User: The target is the chromo shadow domain-containing protein from Steinernema hermaphroditum: MVDPSEYGVANGQILEEIVGVSGVTGELVAVVKYRSGVIEAVPTEVVRVYYPIELIAFYENHLRVAPPQAPEAPEAPAA

The starting antibody Fv is: VH: EVKLEESGAELVRPGASVTLSCAASGYTFTKYAIHWVKQPPVGGLEWIGTLNPKNGNTAYNQNFKGRATLTADKSSSTAYMELRSLTSEDSAVYYCTRTLNLAIPGYYPSALAYWGQGTSVTVSS VL: DIQMTQSPSSLSASLGGKVTITCQSSQDVGIFLGWYQHKPGKGPRLLIHYIKYPYPDIPSRFSGSGSGRDYSFSISNLEPEDTATYYCLQTYSRSNTFGAGTKLELK

Predicted starting complex, target first:
């Protein structure tokens, strides 16, 4: 389970931009830029709690072409 | 301030082994991966491998597979690279470097943001 | 393994000028492409990550761009301290790959 307290979104950082989303590890991770200039890789399961609208907007803007890091098919969770 | 302090220069004989160390400070050692990079005297930088200090997971460049072993000691916050069966082709400067992004159990891409000063290894008879 | 073809291998340029260095990857590496400066006697220095974003405290005269398999790095307003070897690095795959490097000399 991912601990949100490890990431800037849970520690006062304000999202400026989602740089990209990648599923290369089998888990979706968003690369986010904060207004501070800090760039951090944050699991999308954390991002969607704090910035769901921005994450949805990112996905919508990439539907007509594959994102630079197209999400891989998620692995089925253990039953 | 993140710092990576590498061990001192070594002169070694062909066929021997060397172990290089990389002492990390200024951050939680187990939260970030350590990579190793070779700078030969001719040619460019060559990636050697990665170590996740939390779980010990490693991956290696195929050119070093079977000859390089990456380890870490959590209690001293120190990463190690053992390089075995040395030849003159292994004469180089070797860097340790830390990822920008937090390490995860699998692999996640990251820039290499923090670098040691390098360790010179000279292999000669 | 992903191959990174970097060009040129060396170049010479004038103070105040502009240079551009390219890397071509054997496959799409997404945003996982960075640019590094390496000077003798020092460890490499991260300049640009995620294709185009400067690392903190990097002067704005360093820039990056690219997509797909084609990536570019530029230095404008060249200064004497820019004499160095420059590398691209793909980190998309677990087996990272540097480009061969570009030696920049200022005349």

Expert: All structures and binding outcomes here are predictions from a model, not measurements.

User: Numbering each chain sequentially, what does L to V at position 102 of VH do?

Expert: This mutant ranks worse, so the parent sequence stays. VH L102, in CDR-H3, rests against target Y7, whereas with valine the model cannot place the antibody reliably. The shorter, β-branched side chain may fail to reach the aromatic ring.

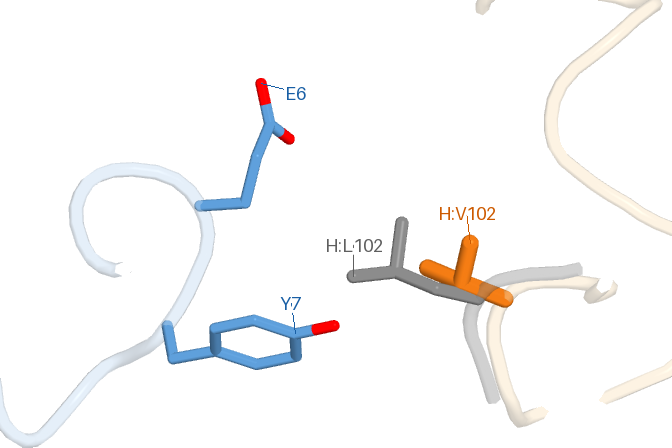
VH L to V at position 102 near target E6 and Y7, with the old side chain gray, the new one orange and target residues blue. Each close-up shows one of several predicted models, with close polar atoms joined by dashes; the text counts only contacts that most of the models share.

User: What if that mutation comes with I to L at position 31 and Y to L at position 92, both in VL?

Expert: The mutant is far less likely to bind, by the model, and is dropped. In the parent sequence, VL I31 in CDR-L1 meets target V31, and VL Y92 in CDR-L3 meets target V24. The mutant has no dependable binding arrangement. Since the drop exceeds that of VH V102 alone, the VL mutations probably add harm, though their shares are unknown.

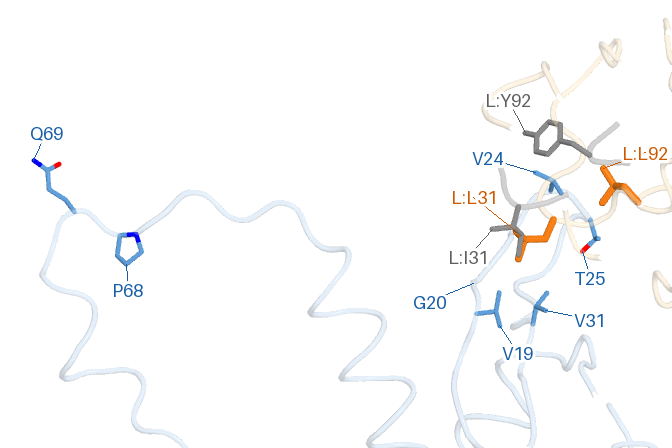
VL I to L at position 31 and Y to L at position 92, with target residues including V19, V24 and V31.

User: How about N to D at position 101 and A to I at position 103 in VH, plus S to P at position 95 in VL?

Expert: Together they rank far better, and this becomes the parent sequence. VH D101 keeps asparagine's contact with target A41 and adds a hydrogen bond to its backbone, as suits a carboxylate facing an exposed strand NH. Neither VH position 103 nor VL position 95 consistently touches the target, before or after. The antibody also repositions: VH I104 gains target V29, A41 and P43, while VH Y108 leaves V29 and A41. This mutant alone cannot assign credit to any one mutation.

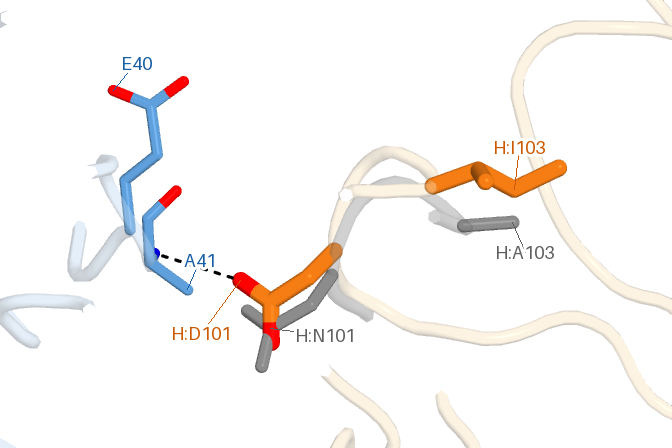
VH N to D at position 101 and A to I at position 103, with target E40 and A41.

User: And G to D at position 30 of VL?

Expert: It is expected to enhance affinity and is carried forward. The CDR-L1 glycine has no lasting contact, and the aspartate only grazes target S22. That hardly explains the gain, although replacing a flexible glycine might steady the loop.

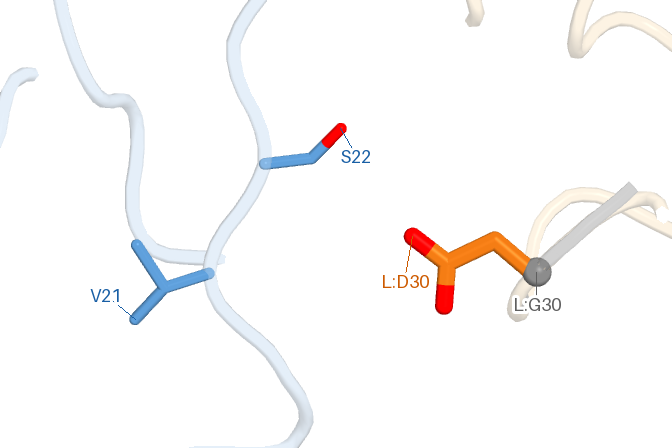
VL G to D at position 30, with target V21 and S22.

User: What happens with P to R at position 109 of VH?

Expert: By the model, this mutant is more likely to bind, and it becomes the parent sequence. The CDR-H3 proline touches target V24 in the starting design but has no stable partner by this stage. Arginine forms a hydrogen bond with target S22, so its reach and its ability to donate hydrogen bonds plausibly account for the improvement.

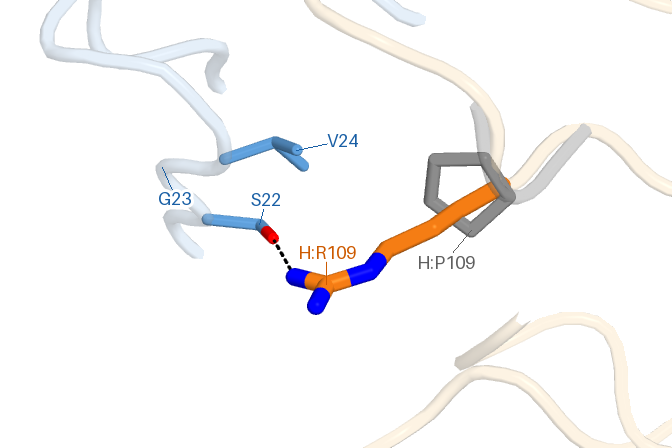
VH P to R at position 109, with target S22, G23 and V24.

User: What about L to K at position 102 of VH?

Expert: The ranking is essentially unchanged, so leucine stays. VH L102 now lies against target E6 and Y7. Lysine gives up that packing for a salt bridge with E6 and a hydrogen bond to its backbone, while VH I104 picks up target V42. The exchange seems to be even. Taken with valine, it suggests that reach matters more here than hydrophobicity.

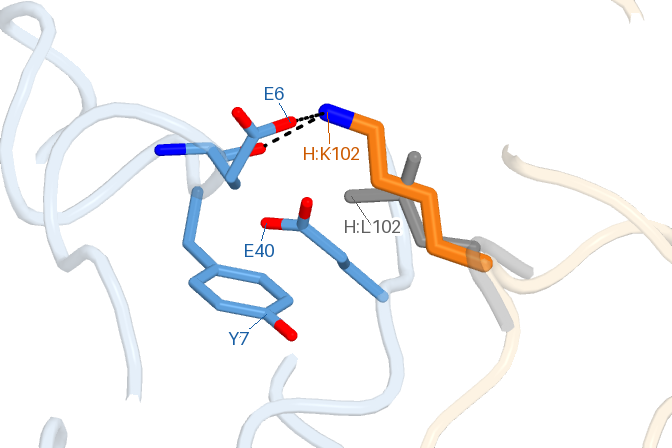
VH L to K at position 102, with target E6, Y7 and E40.

User: Suppose VH takes Y to V at position 107, and VL takes F to Y at position 32 and Y to G at position 50?

Expert: That combination ranks far worse and is discarded. In the parent sequence, VH Y107 covers target V29 and A41, VL F32 sits against target S22, and VL Y50 covers target V31 and I39. The model finds no trustworthy placement for the mutant. Removing large rings from this hydrophobic strand surface is a likely cause, but the mutations are not separated here.

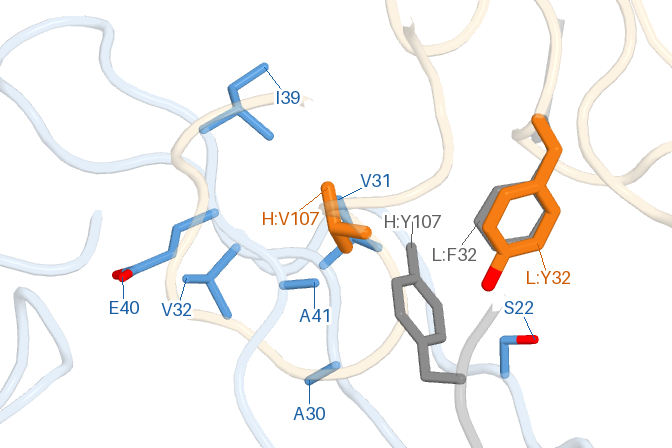
VH Y to V at position 107 and VL F to Y at position 32, overlaid on the parent's pose, with target residues including S22, V31 and A41.

User: What does reverting D to N at position 101 of VH do?

Expert: It is expected to reduce affinity sharply, so aspartate stays. Asparagine still touches target A41 but loses the backbone hydrogen bond. The side chains are nearly the same size, which points to the charged carboxylate as the better acceptor. This isolates VH D101 as important, without showing whether the two mutations that arrived with it help.

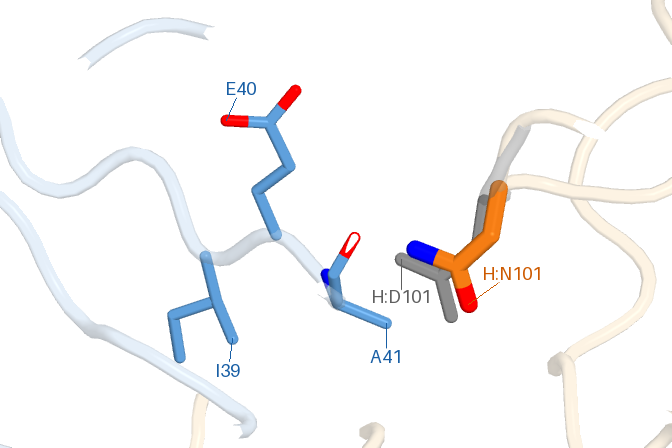
VH D to N at position 101, with target I39, E40 and A41.

User: And F to Y at position 32 of VL, by itself?

Expert: It ranks about level with the parent sequence and is not adopted. Tyrosine keeps the ring against target S22 and adds a hydrogen bond to it, perhaps only replacing one made with water. This shifts suspicion in the earlier triple mutant toward VH V107 and VL G50.

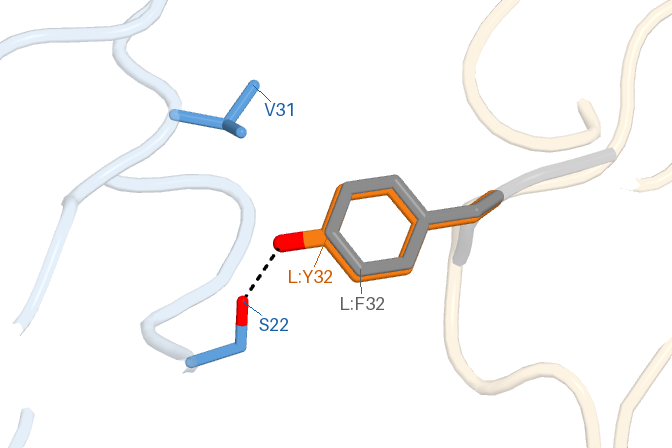
VL F to Y at position 32, with target S22 and V31.

User: How does A to P at position 111 of VH fare?

Expert: The mutant ranks better and becomes the parent sequence. Neither residue keeps a contact with the target, so contacts do not explain the gain. Proline restricts the backbone and may hold CDR-H3 in a useful shape.

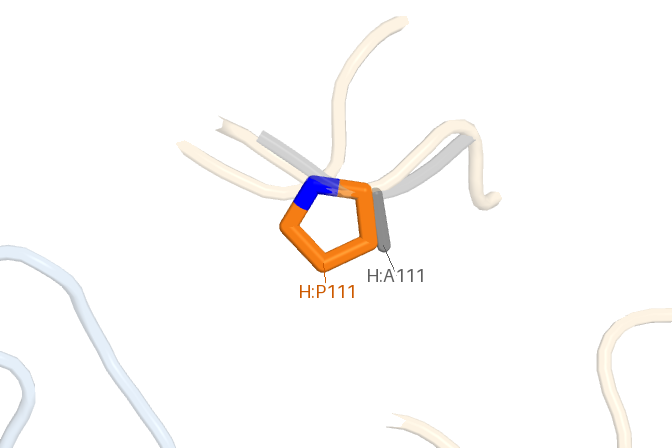
VH A to P at position 111, with no target residue close enough to be drawn.

User: What about Y to N at position 53 of VL?

Expert: The model makes this mutant less likely to bind, and tyrosine stays. VL Y53, in CDR-L2, forms a hydrogen bond with target E17 and lies across target V19, K33 and I39. Asparagine retains only I39. It is polar too, but apparently too short to span this patch.

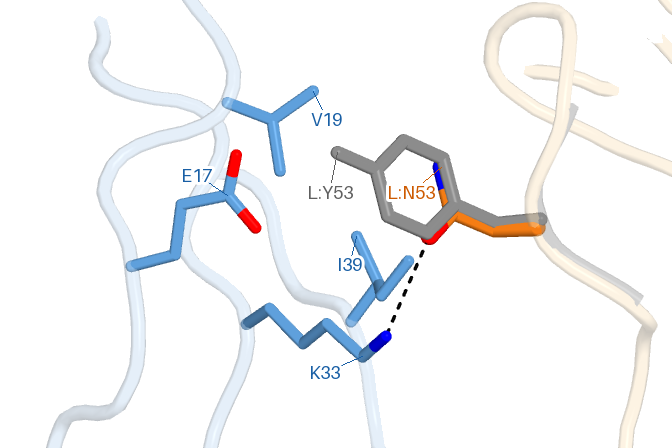
VL Y to N at position 53, with target E17, V19, K33 and I39.

User: And H to F at position 49 of VL, in the framework?

Expert: A large reduction in affinity is expected, so histidine is retained. Both rings contact target I39, but with phenylalanine the antibody settles differently. VH D101 loses its hydrogen bond to the target A41 backbone, and VH L102 loses target E6. The smaller, polar histidine may be needed to seat CDR-H3 against the target.

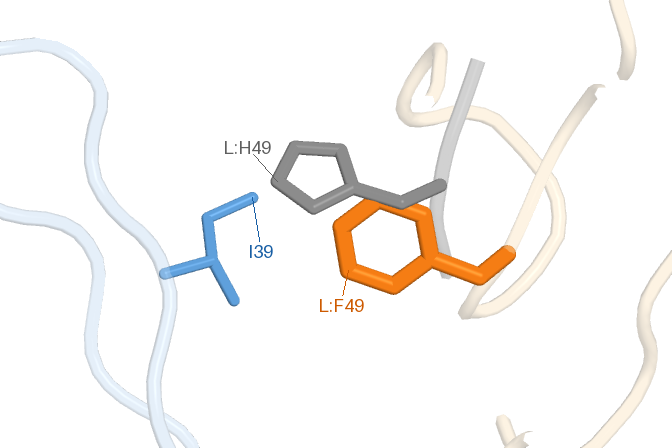
VL H to F at position 49, with target I39.

User: What comes of Y to W at position 107 in VH, with Y to R at position 50 and Y to E at position 53 in VL?

Expert: This mutant ranks far worse, leaving the parent sequence in place. The original tyrosines cover target V29 and A41 (VH Y107), V31 and I39 (VL Y50), and E17, V19, K33 and I39 (VL Y53). No reliable complex emerges without them. Charges may suit this largely hydrophobic surface poorly, glutamate could repel target E17, and tryptophan could crowd its site, but these effects cannot be told apart.

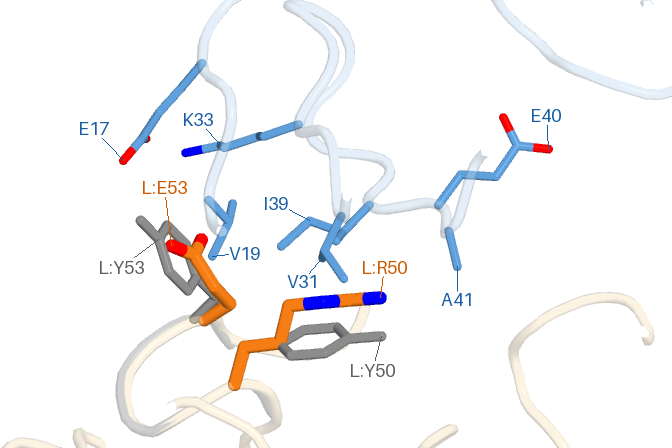
VL Y to R at position 50 and Y to E at position 53, overlaid on the parent's pose, with target residues including E17, V31 and I39.

User: What does Y to R at position 50 of VL do alone?

Expert: It is much less likely to bind, by the model, and is not kept. The antibody moves, and arginine leaves target V31 and I39, merely brushing the target's V9, I14, Y50 and Y51. The hydrogen bond from VH D101 to target A41 also disappears. A flexible, charged side chain seems a poor substitute for the ring, and could be enough to explain the preceding triple mutant's drop.

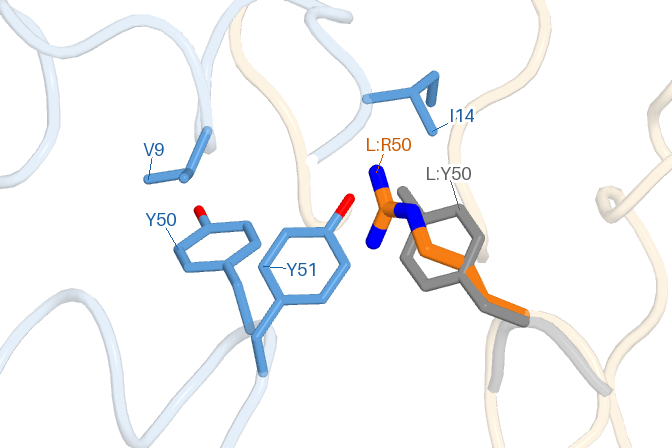
VL Y to R at position 50, with the parent overlaid on the new pose, near target V9, I14, Y50 and Y51.

User: And Y to F at position 107 of VH?

Expert: No appreciable change in affinity is expected, so tyrosine remains. Phenylalanine covers target V29 and A41 just as tyrosine does, suggesting that the ring provides the contact and the hydroxyl is dispensable.

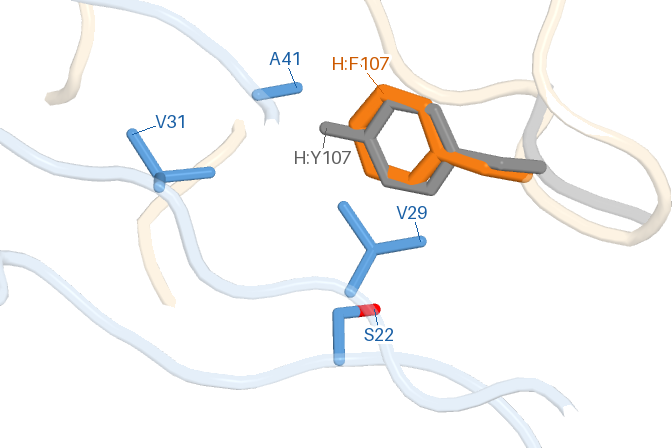
VH Y to F at position 107, with target S22, V29, V31 and A41.

User: Which design is best overall?

Expert: The mutant carrying VH D101, I103, R109 and P111 with VL D30 and P95 ranks far better than the start, with a confidently predicted interface: VH: EVKLEESGAELVRPGASVTLSCAASGYTFTKYAIHWVKQPPVGGLEWIGTLNPKNGNTAYNQNFKGRATLTADKSSSTAYMELRSLTSEDSAVYYCTRTLDLIIPGYYRSPLAYWGQGTSVTVSS VL: DIQMTQSPSSLSASLGGKVTITCQSSQDVDIFLGWYQHKPGKGPRLLIHYIKYPYPDIPSRFSGSGSGRDYSFSISNLEPEDTATYYCLQTYSRPNTFGAGTKLELK

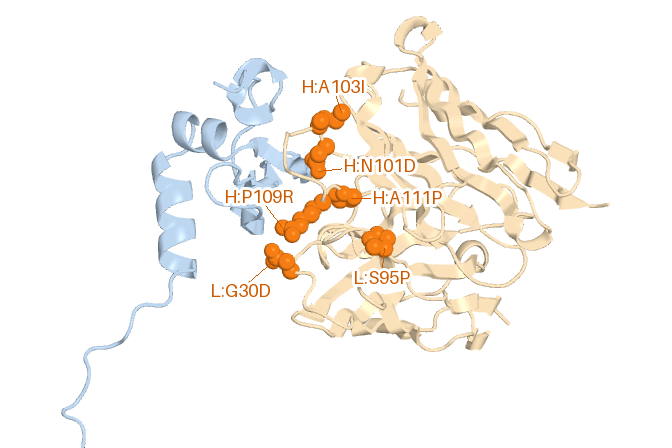
The final complex, with the target pale blue, the antibody pale orange and side chains that differ from the start as orange spheres.

User: So what does this target want from a binder?

Expert: The predictions favor covering its hydrophobic strands with rings and branched side chains. VL Y50 and Y53, along with VL I31, cover target V19, V31 and I39. VH I104 and an aromatic residue at VH position 107, either Y or F, cover target V29 and A41.

Among polar contacts, they favor aspartate at VH position 101 for the target A41 backbone, arginine at VH position 109 for target S22, and the VL Y53 hydroxyl for target E17. VH K31 keeps a salt bridge with target E6, though no mutant tests it. VH position 102 accepts leucine or lysine, and VL position 32 accepts F or Y. VL D30 and VH P111 are favored too, possibly for loop shape.

They argue against shortening VH L102 or VL Y53, putting arginine at VL position 50, replacing VL H49 with phenylalanine, or otherwise losing the hydrogen bond to the target A41 backbone.